# An antibody Fv against an actinomycete nuclear transport factor 2 family protein

The binder covered a largely nonpolar loop, the alanine-rich helix beside it and a neighboring turn between strands. This surface belongs to a nuclear transport factor 2 family protein from Actinomycetes, possibly one domain of it.

Target sequence: MTTEALQSTAQDVEQIRRLTHDYAWAIDNFLLDDLVALFTEDAIFDMRGFGAPAESAGREAVRAAFSAMIDSLGGCVHLTMNHLVDVDGDTATGRVYCHAFVLNPDGSRAENLALYEDAYARTVDGWKFSSRVIKPLLAGAPASDT

Starting Fv: VH: EVQLVESGGGLVQPGKSLKLSCEASGFSYGSGYSHWVRQAPGRGLESVAYINADGSDKKYADAVKGRFTVSRDNAKNLLFLQMNILKSEDTAMYYCARSIFGVLYWGQGTMVTVSS VL: DIQMTQSPSSLPASLGDRVTINCQASQDIENLLNWYQQKPGKAPKLLIYYAKFLVDGVPSRFSGSGSGRDSSFTISSLESEDIGSYYCQQNKDKFYTFGPGTKLEIK

Here is the predicted structure of the unmutated complex.
């Protein structure tokens, strides 16, 4: 592997990590168009671990899922961390922990821990999500009085 | 997976009261709204009431305003419907429902029969 | 409240037929419309959400379309297990409202 190839891979990893930050920023600021633009036209977004009725396949389905999620929230903060990225040419995979803080429209608050299982693809517009599967972590604890 | 179990239905005389309960369990994200939906025998589905997580946002169908009260106990994951001054037209299967990502998840229902 | 209408109210059909059910809202609900199937004695079962997207496990013969005030639901080739009642439901407003239903029967 040449020095130039190592530098290109590092640049790809940096750009892919930026996707996770852009995702969190777009959701937390209710920027639906920006959020959808991070996904490829045929991307998969899957929140069935959190109760979604199906995986969302394609940008139209992804937009509908995010619109429904944003409309259900009074606010949120997604802290994404521990991002592991493996690049293979024009595709890549990743894993991300997310600690999400949610403010419901009624003012009540919740927290969730999740593992994001990602795939990425290089496009003419840069790296985008080709899939994101969101799996809950530490789920199943009884609800506490809060 | 969300599970919803209704209870408290039965046969009751007009003018009397009945209290329905719904126990929720399972994982949920971003939604605090719970709903009561009813269906009279051979008829369609009709929303009765909704309530948000802290009870500050409630709404009732016109047909039940002033007679029914929705409430919840978040520590026990319970939803209630207090039905006062029951009428024969209140005879229906009553479903508890919870909204997740803009879609309703339903219990199996509890039957209320108001017999004159 | 957002009022929902639905047509036809009763739909006798033969196996293999293409059937279509229409739903109208009293105001613009965008694509925030769901379709339910209900079997006798059972709770409603969600088939289609956001006007056109299938729930996991729902056969591809079911489809939906529509935006704004008008939506439709189609079964491309009717099968015997498709008998039941079908309801549209708007979820633009938190006080959900339903179409009056369509009873689908085999001729």
């Amino acid at each position: 592997m040449t020095t130039e190839a190592l530098q290109s891979t590092a640049q790809d990893v940096e750009q892919i990590r930026r996707l996770t930050h852009d995702y969190a920023w777009a959701i937390d600021n209710f920027l639906l168009d920006d959020l959808v633009a991070l996904f490829t036209e045929d991307a998969i977004f899957d929140m069935r671990g959190f109760g979604a009725p199906a995986e969302s396949a394609g940008r139209e389905a992804v937009r509908a899922a995010f619109s429904a999620m944003i409309d259900s929230l009074g606010g949120c903060v997604h802290l994404t961390m521990n991002h592991l990225v493996d690049v293979d040419g024009d595709t890549a995979t990743g894993r991300v922990y997310c600690h999400a803080f949610v403010l419901n429209p009624d003012g009540s608050r919740a927290e969730n821990l999740a593992l994001y299982e990602d795939a990425y693809a290089r496009t003419v517009d840069g790296w985008k999500f080709s899939s994101r599967v969101i799996k809950p972590l530490l789920a199943g604890a009884p609800a506490s009085d809060t | 997976e969300v599970q919803l179990v209704e209870s408290g239905g039965g046969l009751v005389q007009p003018g009397k009261s009945l209290k329905l309960s719904c126990e929720a369990s399972g994982f949920s994200y971003g939604s605090g709204y719970s709903h009561w939906v009813r269906q009279a025998p051979g008829r369609g589905l009709e929303s009765v009431a909704y309530i948000n997580a802290d009870g500050s946002d409630k709404k009732y169908a016109d047909a039940v305003k002033g007679r029914f009260t929705v409430s919840r106990d978040n520590a026990k994951n319970l939803l209630f419907l207090q039905m006062n001054i029951l009428k024969s037209e209140d005879t229906a299967m009553y479903y508890c429902a919870r909204s997740i990502f803009g879609v309703l998840y339903w219990g199996q229902g509890t039957m209320v029969t108001v017999s004159s | 409240d957002i009022q929902m209408t639905q047509s036809p109210s009763s739909l006798p059909a033969s196996l293999g037929d293409r059937v279509t059910i229409n739903c109208q809202a009293s105001q613009d609900i965008e694509n925030l419309l769901n379709w339910y199937q209900q079997k006798p004695g059972k709770a409603p079962k969600l088939l289609i959400y956001y006007a056109k997207f299938l729930v996991d496990g729902v056969p591809s013969r079911f489809s939906g379309s529509g935006s704004g005030r008008d939506s439709s639901f189609t079964i491309s080739s009717l099968e015997s297990e498709d008998i039941g009642s079908y309801y549209c439901q708007q979820n633009k407003d938190k006080f959900y409202t339903f179409g009056p239903g369509t009873k689908l029967e085999i001729k």

All structures and binding effects here were inferred by computation, not observed. Numbering runs sequentially along each chain rather than following an antibody scheme. Binder residues are marked heavy-chain or light-chain; all others belong to the target. In each round, a script altered the incumbent, the best design so far.

## Round 1: heavy-chain N to L at position 52

Heavy-chain N52, in CDR-H2, rested against D106. The substitution was predicted to be harmless but brought no gain, so the incumbent stayed. The binder shifted, and the leucine only grazed P105, suggesting that the asparagine's contact was dispensable here.

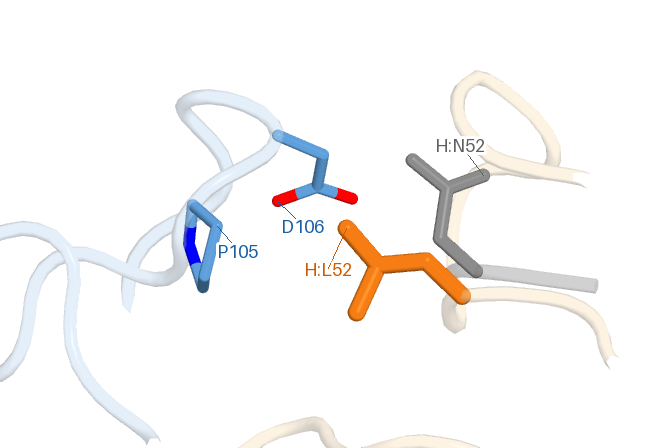
Heavy-chain N to L at position 52 near P105 and D106, with the old side chain gray, the new one orange and target residues blue. Each close-up shows one of several predicted models, with close polar atoms joined by dashes; the text counts only contacts that most of the models share.

## Round 2: light-chain K to D at position 52

Light-chain K52, in CDR-L2, formed a salt bridge with E60 on the helix. Aspartate was predicted to be very harmful and was dropped. The complex could not be modelled reliably, probably because an attraction to E60 had become a repulsion.

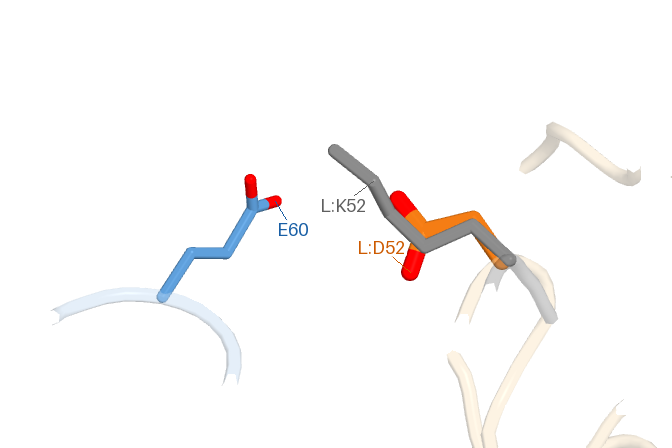
Light-chain K to D at position 52 near E60, with the variant overlaid on the earlier design's pose.

## Round 3: light-chain V to A at position 55

Light-chain V55, also in CDR-L2, lay against P53 in the nonpolar loop. Alanine was predicted to be helpful, and this variant became the incumbent. It only brushed P53 and A54, but light-chain L46 now reached P53. The smaller side chain may have let the proline settle closer to the framework.

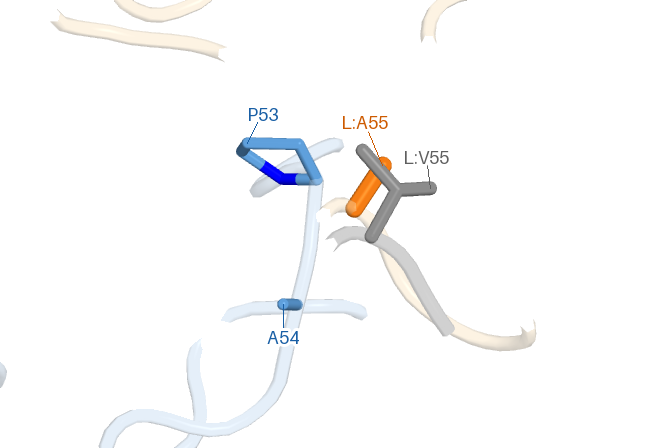
Light-chain V to A at position 55 beside P53 and A54.

## Round 4: light-chain A to D at position 55

The new light-chain A55 lightly touched P53 and A54. Replacing it with aspartate was predicted to be severely harmful, so alanine remained. No dependable binding arrangement emerged. Unlike valine or alanine, aspartate would likely bury a charge against nonpolar residues unable to compensate for it.

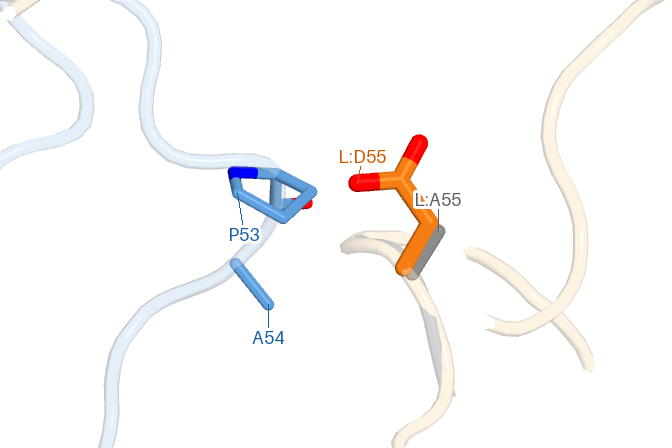
Light-chain A to D at position 55 near P53 and A54, with the variant overlaid on the earlier design's pose.

## Round 5: heavy-chain S to G at position 28, A to Q at position 53 and Y to V at position 105

Heavy-chain S28 skimmed F50 and N112, heavy-chain A53 skimmed N104 and S108, and heavy-chain Y105 hydrogen-bonded to the G51 backbone. Together the substitutions were predicted to be harmless, and the incumbent stood. Glycine grazed F50, glutamine grazed N104, D106 and S108, and valine made no consistent contact. The tyrosine's hydrogen bond seemed nonessential, though the other changes could have offset its loss.

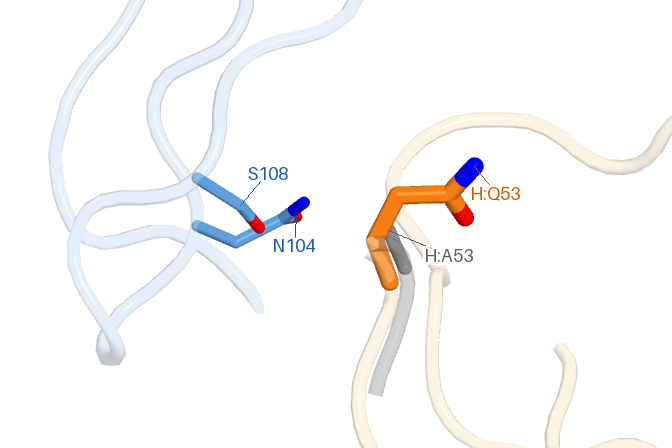
Heavy-chain A to Q at position 53 beside N104 and S108.

## Round 6: light-chain Y to I at position 49

Light-chain Y49, a framework residue, lay against P53 and A54. Isoleucine was predicted to be highly harmful and was discarded. The binder's placement became uncertain. Aromatic rings pack well against proline, and a shorter, branched side chain probably could not supply that surface.

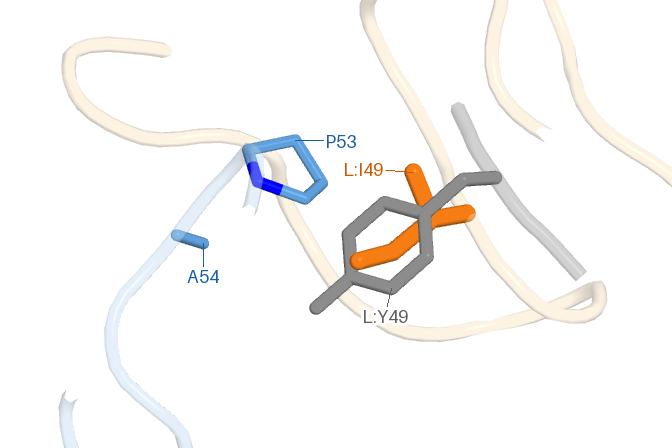
Light-chain Y to I at position 49 near P53 and A54.

## Round 7: heavy-chain N to K at position 52 and F to W at position 101; light-chain D to F at position 56

Heavy-chain N52 now hydrogen-bonded to D106, and heavy-chain F101 nestled among M47, G51, A52 and M69. Light-chain D56 made a salt bridge with R48, a backbone hydrogen bond with P53 and contact with A54. The combination was predicted to be very harmful and was rejected. It yielded no trustworthy complex. Tryptophan may have crowded its site, or losing the salt bridge may have been costly, but no single substitution could be blamed.

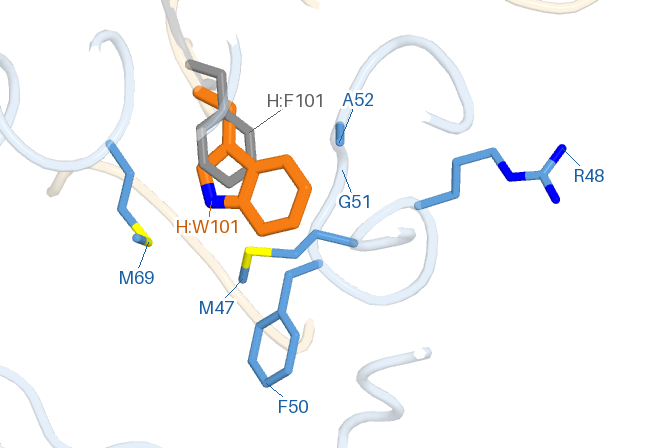
Heavy-chain F to W at position 101 among M47, R48, F50, G51, A52 and M69, with the variant overlaid on the earlier design's pose.

## Round 8: light-chain L to R at position 32

Light-chain L32, in CDR-L1, had no lasting contact with the target. Arginine was predicted to be helpful and was carried forward. It formed a salt bridge with D71 as the binder shifted; heavy-chain V103 gained contact with P53, while heavy-chain D54 left S108. A long, positive side chain reaching an unused acid probably accounted for the gain.

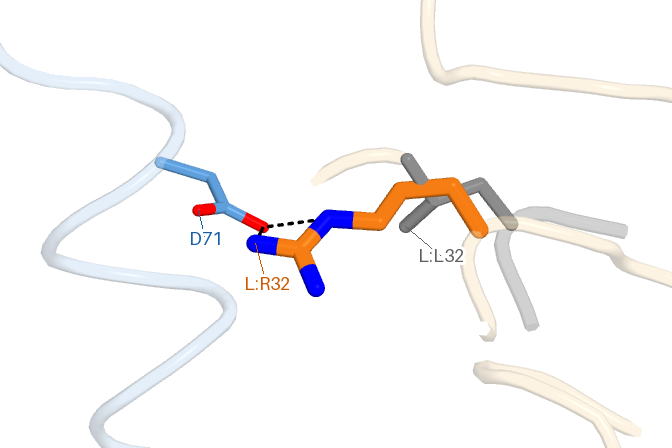
Light-chain L to R at position 32 beside D71.

## Round 9: heavy-chain R to T at position 98

Heavy-chain R98, at the base of CDR-H3, did not consistently touch the target. Threonine was predicted to be harmless, leaving the incumbent in place. It did not engage the target either, which likely explained the indifference.

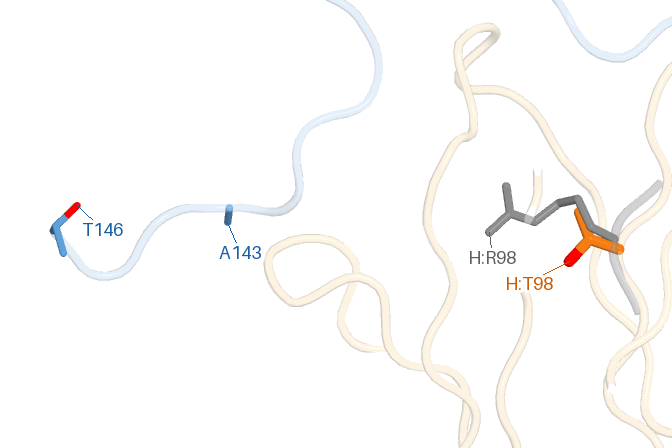
Heavy-chain R to T at position 98, shown with A143 and T146.

## Round 10: heavy-chain S to D at position 31

Heavy-chain S31, in CDR-H1, just reached N104. Aspartate, predicted to be helpful, gave a new incumbent. It rested against S72 at the end of the helix. That contact may have contributed, but no salt bridge or hydrogen bond appeared to explain a preference for the charge.

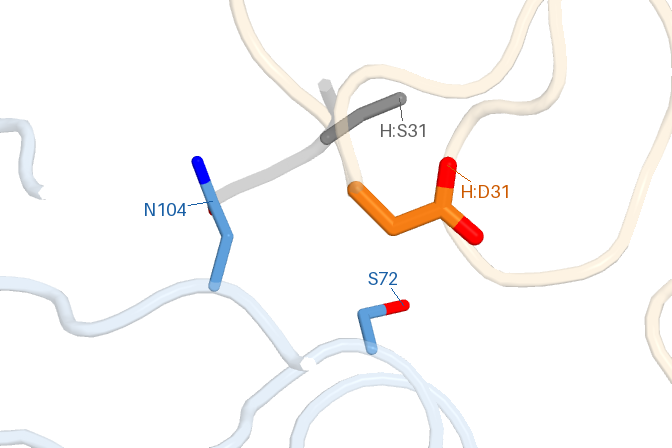
Heavy-chain S to D at position 31 near S72 and N104.

## Round 11: heavy-chain F to L at position 27 and G to A at position 102; light-chain L to F at position 54

Heavy-chain F27 lay against P136 and A139, heavy-chain G102 grazed S72, and light-chain L54 grazed A54. This set was predicted to be harmful and was not kept. The new leucine met F50 and P136, the other two positions retained their faint contacts, and heavy-chain D54 gained a backbone hydrogen bond to D106. These contacts did not explain the decline.

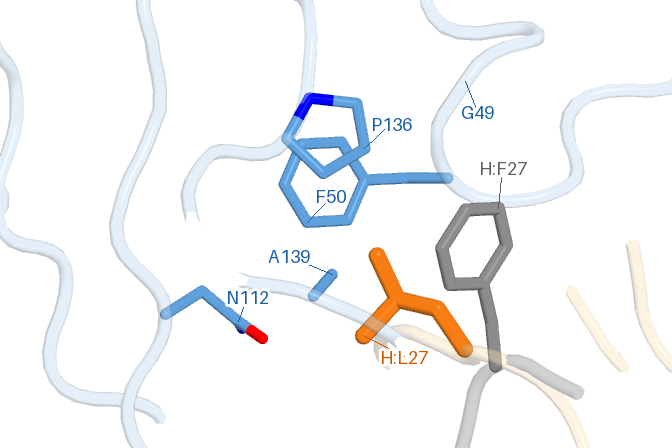
Heavy-chain F to L at position 27 near G49, F50, N112, P136 and A139.

## Round 12: heavy-chain F to V at position 27

Heavy-chain F27, still against P136 and A139, was now changed alone. The prediction was that valine would be harmless, and the incumbent held. Like leucine, valine met F50 and P136. An aromatic ring therefore seemed unnecessary, hinting that the previous loss came from the accompanying substitutions, though leucine was never tested alone.

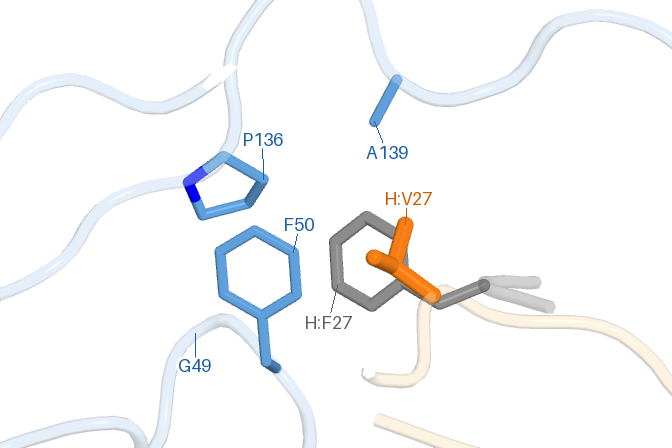
Heavy-chain F to V at position 27 near G49, F50, P136 and A139.

## Round 13: heavy-chain I to F at position 100

Heavy-chain I100, in CDR-H3, sat against G51. Phenylalanine was predicted to be harmful, so isoleucine stayed. The ring still touched G51, but heavy-chain F101 lost F50, light-chain Y50 lost a hydrogen bond to D71, and light-chain D56 traded packing with A54 for packing with R48. The extra bulk apparently unsettled the surrounding interface.

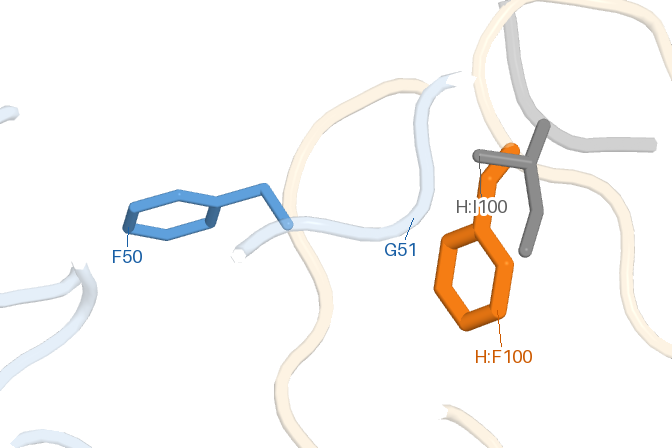
Heavy-chain I to F at position 100 beside F50 and G51.

## Round 14: heavy-chain S to T at position 28, N to S at position 52 and D to N at position 54

Heavy-chain S28 had no persistent contact, heavy-chain N52 touched and hydrogen-bonded to D106, and heavy-chain D54 held its negative charge near that same acid. The trio was predicted to be helpful and became the incumbent.

Threonine brushed F50, and serine preserved the interactions with D106. The new asparagine lay against D106 and S108, with a backbone hydrogen bond to D106. Heavy-chain D31 and Y33 also reached P105. Relief of charge repulsion was a plausible reason, but no substitution was isolated.

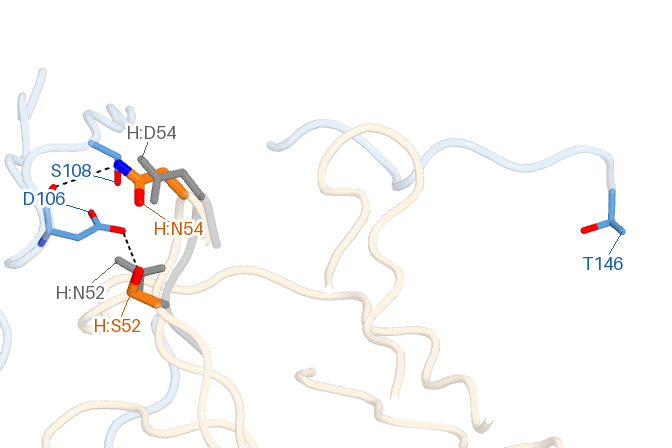
Heavy-chain D to N at position 54 and N to S at position 52 near D106, S108 and T146.

## The resulting design

The round 14 variant was the best overall, with a confidently modelled interface and far better predicted binding than the start. It carried light-chain R32 and A55 and heavy-chain T28, D31, S52 and N54.

Final Fv: VH: EVQLVESGGGLVQPGKSLKLSCEASGFTYGDGYSHWVRQAPGRGLESVAYISANGSDKKYADAVKGRFTVSRDNAKNLLFLQMNILKSEDTAMYYCARSIFGVLYWGQGTMVTVSS VL: DIQMTQSPSSLPASLGDRVTINCQASQDIENRLNWYQQKPGKAPKLLIYYAKFLADGVPSRFSGSGSGRDSSFTISSLESEDIGSYYCQQNKDKFYTFGPGTKLEIK

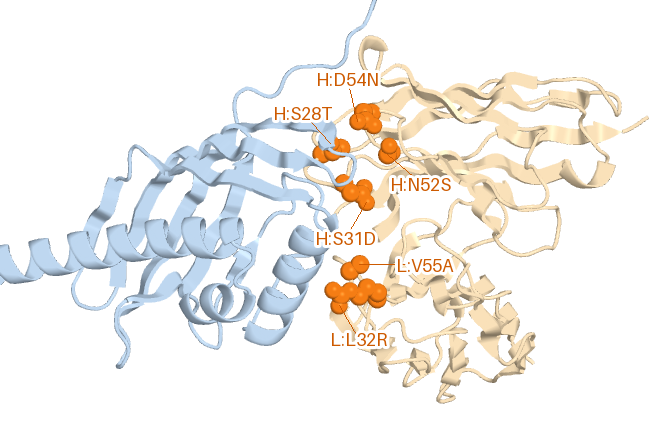
The whole final complex, with the target pale blue, the binder pale orange and side chains that differ from the start as orange spheres.

## What the target wanted

Along the loop from M47 to A54, the predictions favored closely fitted nonpolar side chains. Heavy-chain F101 bridged loop and helix, with heavy-chain I100 against G51. Around P53, aromatic light-chain Y49 and a small, uncharged residue at light-chain position 55 fared best.

Complementary charges bordered this core: light-chain K52 for E60, light-chain R32 for D71 and, though never tested alone, light-chain D56 for R48. Aspartate was preferred to serine at heavy-chain position 31. Near D106, neutral polar residues at heavy-chain positions 52 and 54 were favored as part of a combined change.

The predictions argued against an acid facing E60 or pressed against P53, isoleucine in place of light-chain Y49, and a bulky ring at heavy-chain position 100.